# Tuning a minibinder against a Bacillaceae glutaredoxin domain

The starting design was an 80-residue minibinder that rested its second and fourth helices against a glutaredoxin domain-containing protein from Bacillaceae. All structures and effects on binding were computed, not measured.

Target: MKMMIIEPPSFRHPPGCQLTAFGTNHKSIHGRFVKMNKVTVYTTTHCPYCMMLKKFLKEQDIPFTEVNLDKNPSMIAKLVNTTGQLGVPQTEVNGRWIIGYDPTRILEALK

Starting binder: MSFEEIKRAAKRVLKRENPLEMIKMALKMHMMAPHASKEERRYYVRNLKKMVKIMEKKDSEEARDAILVLRHAIRAIEAQ

Co-folded model of the target and the binder:
Amino acid sequence: MKMMIIEPPSFRHPPGCQLTAFGTNHKSIHGRFVKMNKVTVYTTTHCPYCMMLKKFLKEQDIPFTEVNLDKNPSMIAKLVNTTGQLGVPQTEVNGRWIIGYDPTRILEALK
Amino acid sequence: MSFEEIKRAAKRVLKRENPLEMIKMALKMHMMAPHASKEERRYYVRNLKKMVKIMEKKDSEEARDAILVLRHAIRAIEAQ
């Protein structure tokens, strides 16, 4: 399910200018679809960049699941097989992988 | 985790020969290596190589996973 935020109404614009039309579709209980993102962060216990990443996600009100590799060591081999990278943090957003502390790429993946 | 704590843990892991403990140790040494001296990194690599040798004698999916992770950690630490 995706969130449908009320988009701006159709624009009137200068002659010869074409703007991409933003369609608005409202479906209620309260008139919106909610986009469901799946965000998983792979961390270790003593990892400063992992703490920074979790803080960033919380400040952005981005829900996420944390998988602590110290507590889930079987997941480490799966991570290396999937991304080719052993370090942390690693973030999966809707099937996309972001390596390291990279808020910009995480936000791009959420769009 | 201090170098002395890592040494004690590595000795324990080598004795137990448990693939998951070796995977966890490989991750720990990999995360600590950028903050370690050259001699400490040599210690990490030497012990990781011992773990690979132990796992190579086993015939299990867990041992193959451990070898994958151990070799990755060795390469990453040696590149520093």
């Amino acid at each position: 399910m995706k969130m449908m935020i009320i988009e701006p109404p159709s624009f009137r614009h200068p002659p010869g200018c074409q703007l991409t039309a933003f369609g608005t579709n409202h479906k209620s209980i309260h008139g919106r679809f909610v986009k469901m993102n799946k965000v998983t962060v792979y961390t270790t216990t003593h990892c400063p960049y992992c703490m920074m990443l979790k803080k960033f996600l919380k400040e952005q009100d981005i829900p996420f699941t944390e998988v602590n590799l110290d507590k889930n060591p079987s997941m480490i081999a799966k991570l290396v097989n999937t991304t080719g990278q052993l370090g942390v943090p690693q973030t999966e957003v809707n099937g996309r992988w972001i390596i390291g502390y990279d808020p910009t790429r995480i936000l791009e993946a959420l769009k | 985790m201090s170098f002395e704590e890592i040494k004690r843990a590595a000795k324990r892991v080598l004795k137990r020969e448990n693939p998951l403990e070796m995977i966890k140790m490989a991750l720990k040494m990999h995360m600590m290596a950028p903050h370690a001296s050259k001699e400490e990194r040599r210690y990490y690599v030497r012990n990781l190589k011992k773990m690979v040798k132990i796992m190579e004698k086993k015939d299990s999916e867990e041992a193959r996973d451990a070898i994958l992770v151990l070799r990755h950690a060795i390469r990453a630490i040696e590149a520093q």

The binding site combined a target helix with neighbouring loops. On binder helix 2, Leu27 reached both, flanked by Leu20, Ile23, Lys24, His30 and Met31. On binder helix 4, Asp65, Leu68 and Val69 lay along the target helix, while His72 met the target's loop residue Leu86. Each trial made substitutions in the best design so far, called the template.

Trial 1. I23F and A26L enlarged two helix 2 residues: Ile23, which rested on target Ile76, and Ala26, which grazed target Leu86. Predicted affinity fell sharply. No reliable binding arrangement emerged, perhaps because there was too little room for the added bulk.

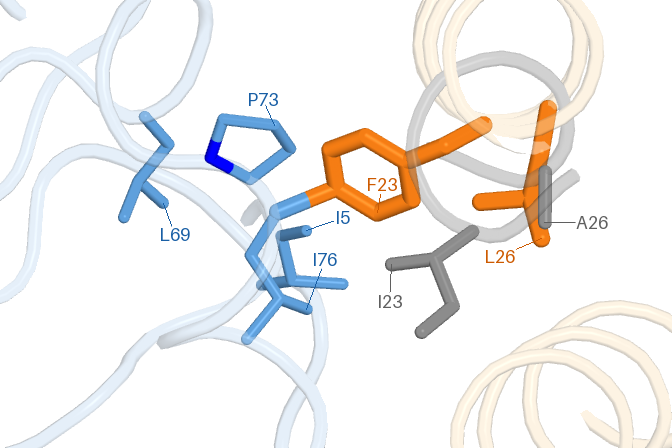
I23F and A26L near target Leu69, Pro73 and Ile76, with old side chains gray, new ones orange and target residues blue. Dashes in these pictures mark polar contacts in a single prediction; the text goes by what most predictions agree on, which may be fewer bonds.

Trial 2. K24F and K28H replaced two helix 2 lysines. Lys24 touched target Asp70 and Pro73 and hydrogen-bonded to the Asp70 backbone, while Lys28 had no lasting contact. Against the template, the computed outcome was negative. His28 gained a hydrogen bond to Asp70, but Phe24 only leaned on that residue. Losing the backbone bond and two positive charges near an aspartate may have outweighed the gain.

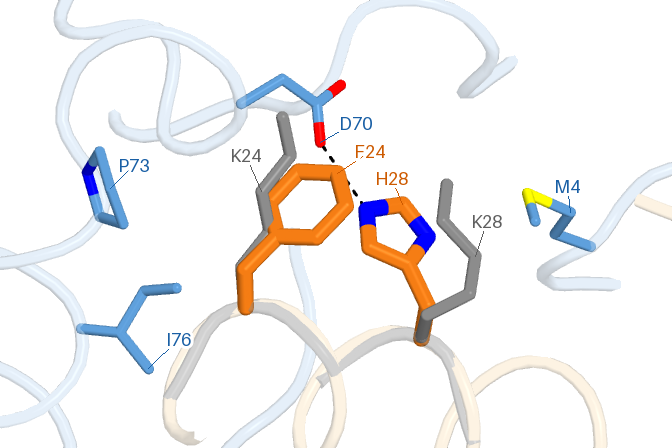
K24F and K28H near target Asp70 and Pro73, with the old binder laid onto the new pose.

Trial 3. H30D and D65W changed His30, against target Leu86, and Asp65, against target Ala77. Predicted affinity worsened greatly, and the binder could not be placed with confidence. Either a charge beside leucine or a bulky ring against the target helix could have been responsible.

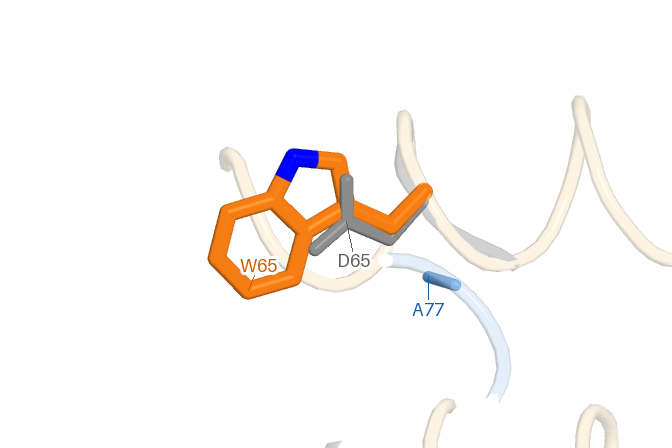
D65W beside target Ala77, with the variant laid onto the template's pose.

Trial 4. D65Y and V69G altered helix 4, where Asp65 met target Ala77 and Val69 met target Ile76 and Ala77. Modelled binding was far worse than the template's, with no dependable pose. Glycine removes a hydrophobic side chain and can weaken a helix, though the tyrosine may also have mattered.

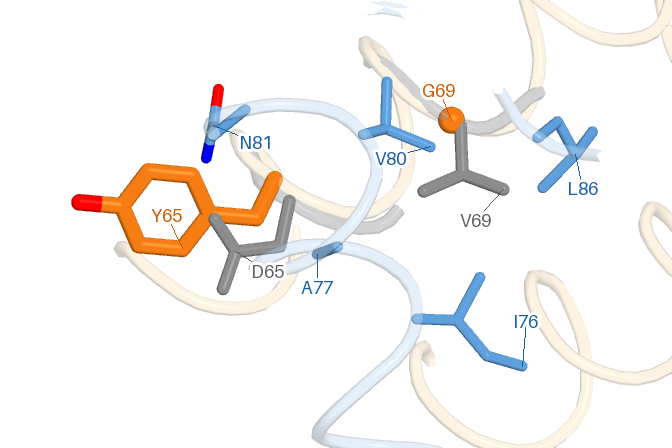
V69G and D65Y near target Ile76 and Ala77, overlaid on the template's pose.

Trial 5. L27I and M31F reshaped Leu27, nestled among target Thr44, Leu69, Ile76 and Leu86, and Met31, which touched target Val88. The pair seemed to diminish predicted affinity severely, leaving no convincing complex. Both positions stayed hydrophobic, which suggests that shape mattered too.

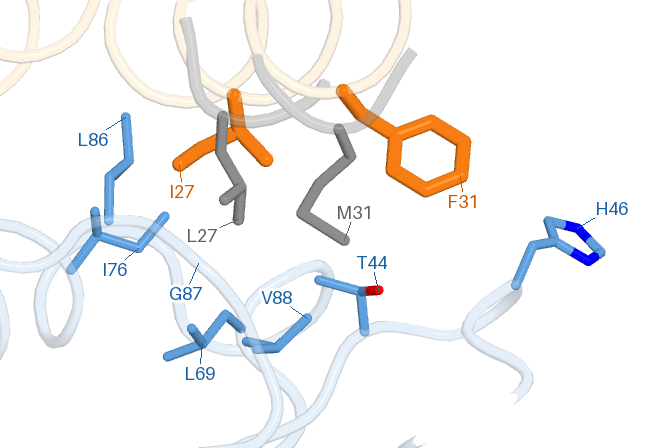
L27I and M31F among target Thr44, Leu69, Ile76, Leu86 and Val88.

Trial 6. M31I and A73V put branched side chains in place of Met31, against target Val88, and Ala73, which brushed target Leu86. Introducing them decreased predicted affinity. Val73 still only brushed Leu86, while Ile31 held no steady contact, probably because isoleucine lacks methionine's reach.

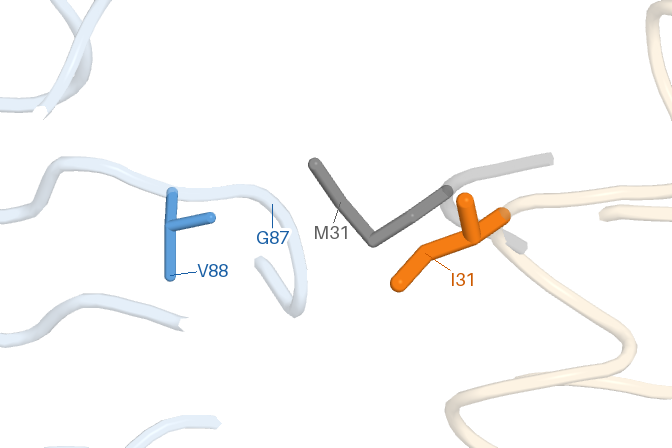
M31I beside target Gly87 and Val88.

Trial 7. A26M, M31K and A73L changed both binder alanines bordering target Leu86 and the methionine on target Val88. Expected affinity dropped steeply, and the pose became uncertain. Crowding around Leu86 and a charge beside valine were both plausible causes.

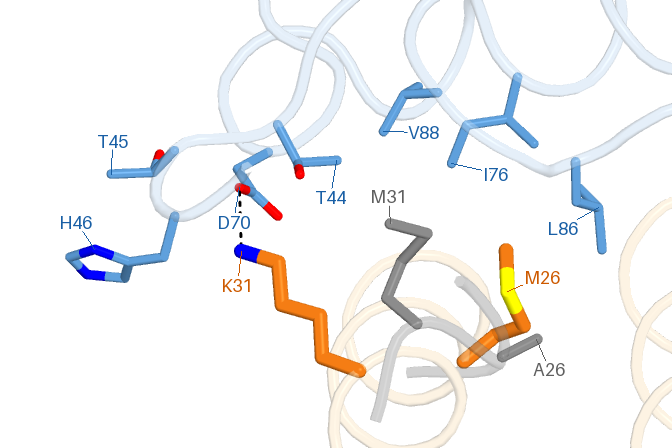
M31K and A26M near target Thr44, Leu86 and Val88.

Trial 8. A26F and L27H put rings at Ala26, on the edge of target Leu86, and Leu27, within the target's hydrophobic patch. The computed effect was strongly negative, with no trustworthy placement. Polar histidine probably suited that patch poorly, and phenylalanine may have crowded it.

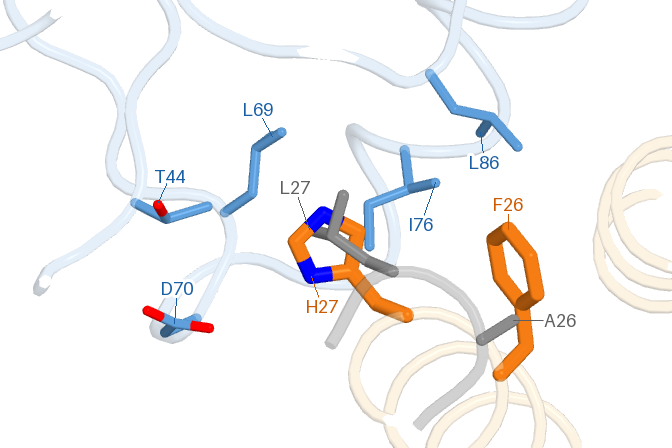
L27H and A26F among target Leu69, Ile76 and Leu86.

Trial 9. I23A, M32N and L68F replaced Ile23, on target Ile76; Met32, which had no regular contact; and Leu68, on target Val80 and Asn81. Predicted binding was better, and this became the template. Ala23 only skimmed Ile76, Asn32 stayed unengaged, and Phe68 kept leucine's partners. Binder His30 gained a hydrogen bond to the backbone of target Leu86, so the binder may have settled differently, though no single substitution could be credited.

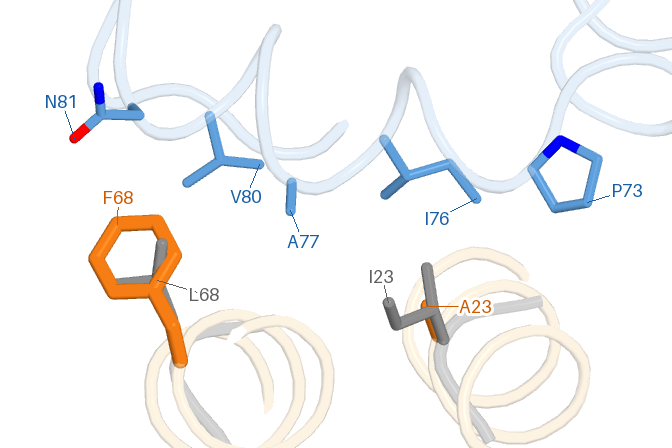
L68F and I23A near target Ile76, Val80 and Asn81.

Trial 10. F68Y and A73K modified Phe68, against target Val80 and Asn81, and Ala73, just touching target Leu86. Computed affinity worsened markedly, and no clear pose remained. A long, charged lysine may have fitted badly beside Leu86, or the added hydroxyl may have lacked room.

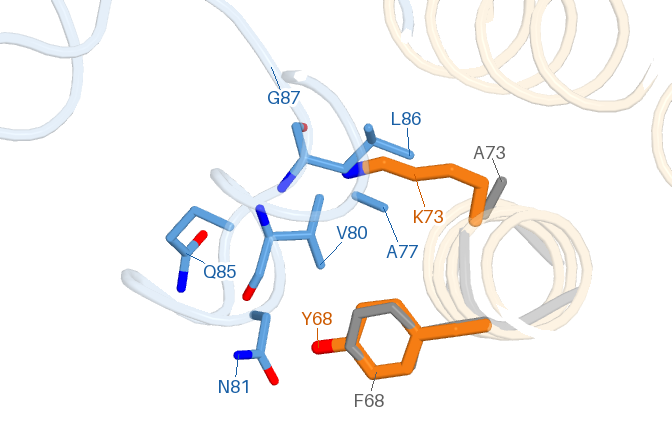
F68Y and A73K near target Val80, Asn81 and Leu86, overlaid on the template's pose.

Trial 11. E21D and A76R changed binder Glu21 and Ala76, neither of which touched the target consistently. The pair seemed to enhance predicted affinity and was carried forward. Asp21 still made no steady contact, while Arg76 lightly touched target Gly84, Gln85 and Leu86. Such faint contacts did not clearly explain the gain.

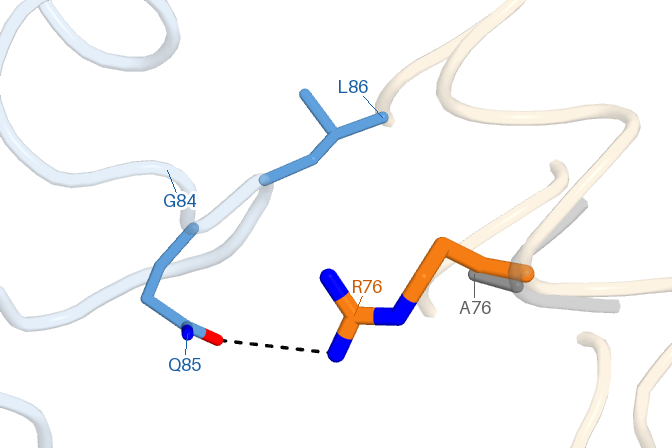
A76R beside target Gly84, Gln85 and Leu86.

Trial 12. A26Y, L27Y and K28Y placed three tyrosines on helix 2. In the template, Ala26 grazed target Leu86, Leu27 sat among target Leu69, Ile76 and Leu86, and Lys28 now formed a salt bridge with target Asp70. Introducing the tyrosines greatly decreased predicted affinity. No credible complex formed in the model, perhaps because the rings at 26 and 27 overfilled the interface.

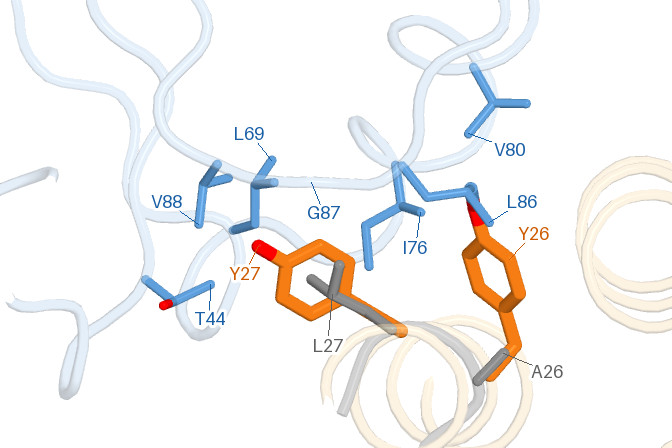
L27Y and A26Y among target Leu69, Ile76 and Leu86.

Trial 13. L20R and A26L replaced Leu20, lying on target Pro73 and Ser74, and Ala26, next to target Leu86. Predicted affinity went far down, and the binder found no definite position. A26L had also appeared in trial 1, making crowding a suspect, but arginine could have contributed.

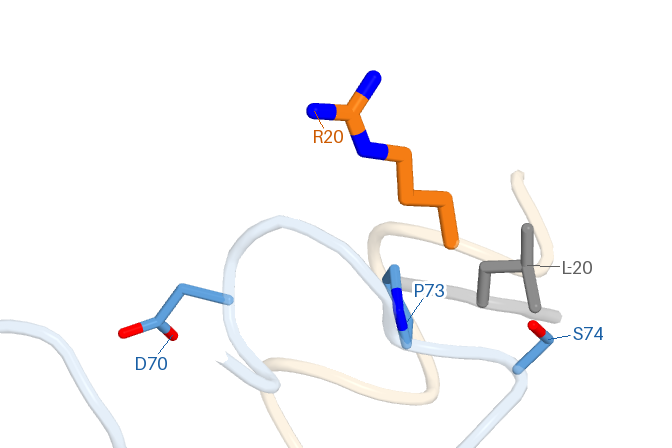
L20R near target Asp70, Pro73 and Ser74.

Trial 14. L27G removed the side chain touching target Leu69, Ile76 and Leu86, while F68W enlarged the ring against target Val80 and Asn81. Compared with the template, the computed outcome was heavily negative, with no reliable pose. Losing the central leucine probably left a gap, although tryptophan's effect could not be separated.

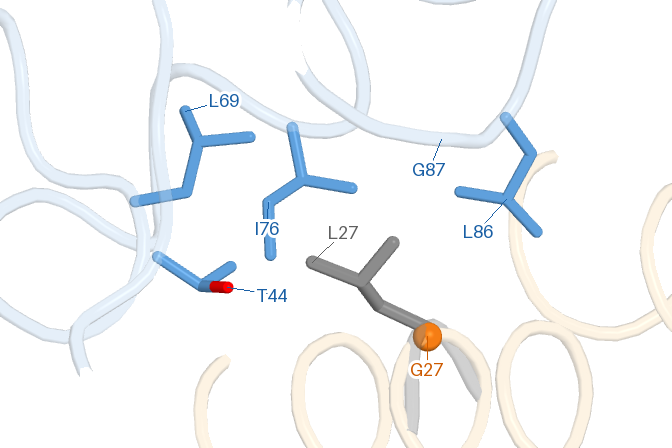
L27G near target Leu69, Ile76 and Leu86, overlaid on the template's pose.

Trial 15. L20E and H72F changed Leu20, on target Pro73 and Ser74, and His72, by now on target Val80 and Leu86. Predicted affinity improved, giving a new template. Glu20 retained Pro73, Phe72 added target Gly84 to histidine's partners, and binder Phe68 picked up target Ala77. A nonpolar ring may have suited Val80 and Leu86, but the gain could also have come from glutamate.

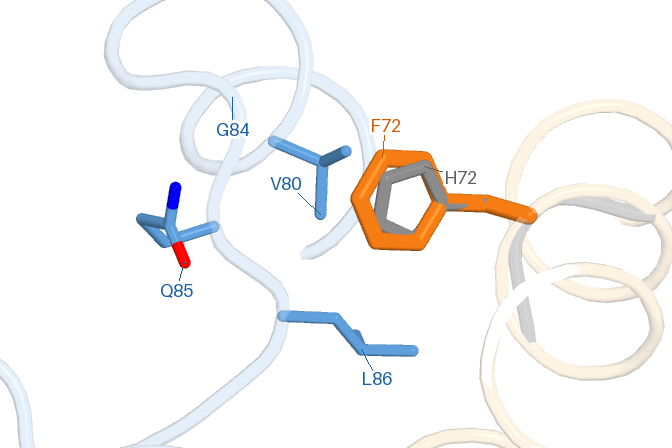
H72F near target Val80, Gly84 and Leu86, with the old binder laid onto the new pose.

Trial 16. E20R, H35N and V69Q replaced Glu20, on target Pro73; His35, a loop residue without lasting contact; and Val69, on target Ile76, Ala77 and Leu86. Expected binding was much worse than the template's, and the placement was unresolved. Polar glutamine probably matched valine's hydrophobic surroundings poorly, though Arg20 had now featured in two large losses.

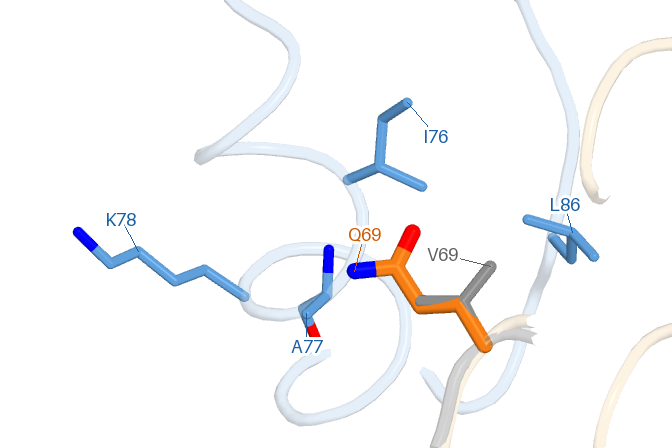
V69Q near target Ile76, Ala77 and Leu86, overlaid on the template's pose.

Trial 17. K28Y replaced the lysine paired with target Asp70, and F72H restored histidine where Phe72 touched target Val80, Gly84 and Leu86. Predicted affinity seemed roughly intact, and the template stayed as it was. Tyr28 rested on Asp70 and hydrogen-bonded to it, while His72 lost the Gly84 contact. Either both substitutions mattered little or their effects cancelled.

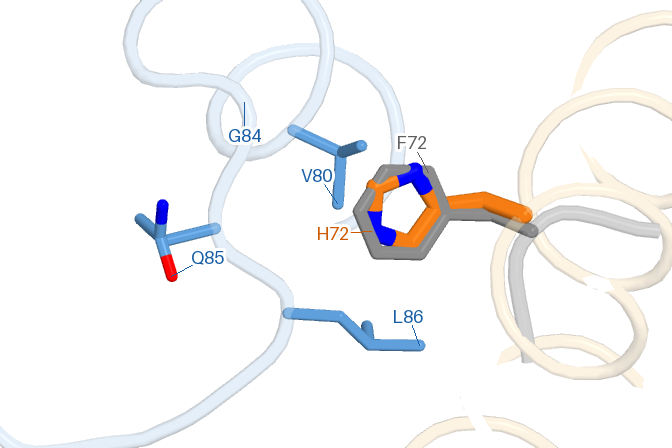
F72H beside target Val80, Gly84 and Leu86.

The best design came from trial 15 and carried L20E, E21D, I23A, M32N, L68F, H72F and A76R. It was predicted to bind far better than the starting design, with a confidently modelled interface.

Final binder: MSFEEIKRAAKRVLKRENPEDMAKMALKMHMNAPHASKEERRYYVRNLKKMVKIMEKKDSEEARDAIFVLRFAIRRIEAQ

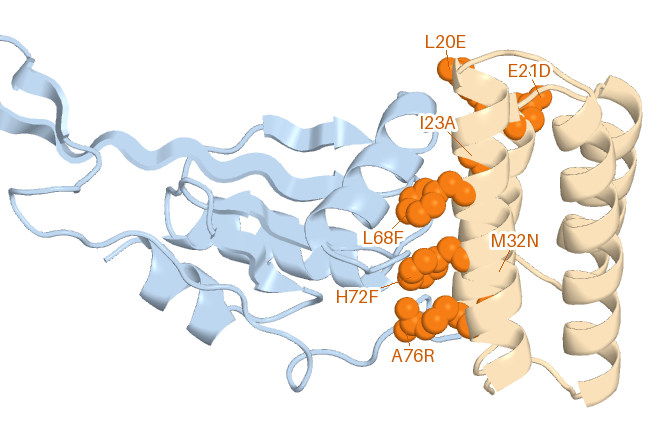
The final complex, with the target pale blue, the binder pale orange and side chains that differ from the start as orange spheres.

The predictions favored a closely fitted hydrophobic core: binder Leu27 against target Leu69, Ile76 and Leu86, binder Val69 against target Ile76, Ala77 and Leu86, and a long, flexible Met31 reaching target Val88. Phenylalanines at binder positions 68 and 72 covered target Val80, although histidine at 72 served about as well alongside Tyr28. Around that core, the favored design held Lys24 and a salt-bridging or hydrogen-bonding residue at 28 beside target Asp70, His30 bonded to the backbone of target Leu86, and Glu20 against target Pro73.

The predictions also favored keeping binder positions 26 and 73 small, and went against designs that replaced Leu27, Met31 or Val69, enlarged Phe68, or put an aromatic ring at 65 or arginine at 20. Because every trial combined substitutions, these preferences remain inferences from the overall pattern.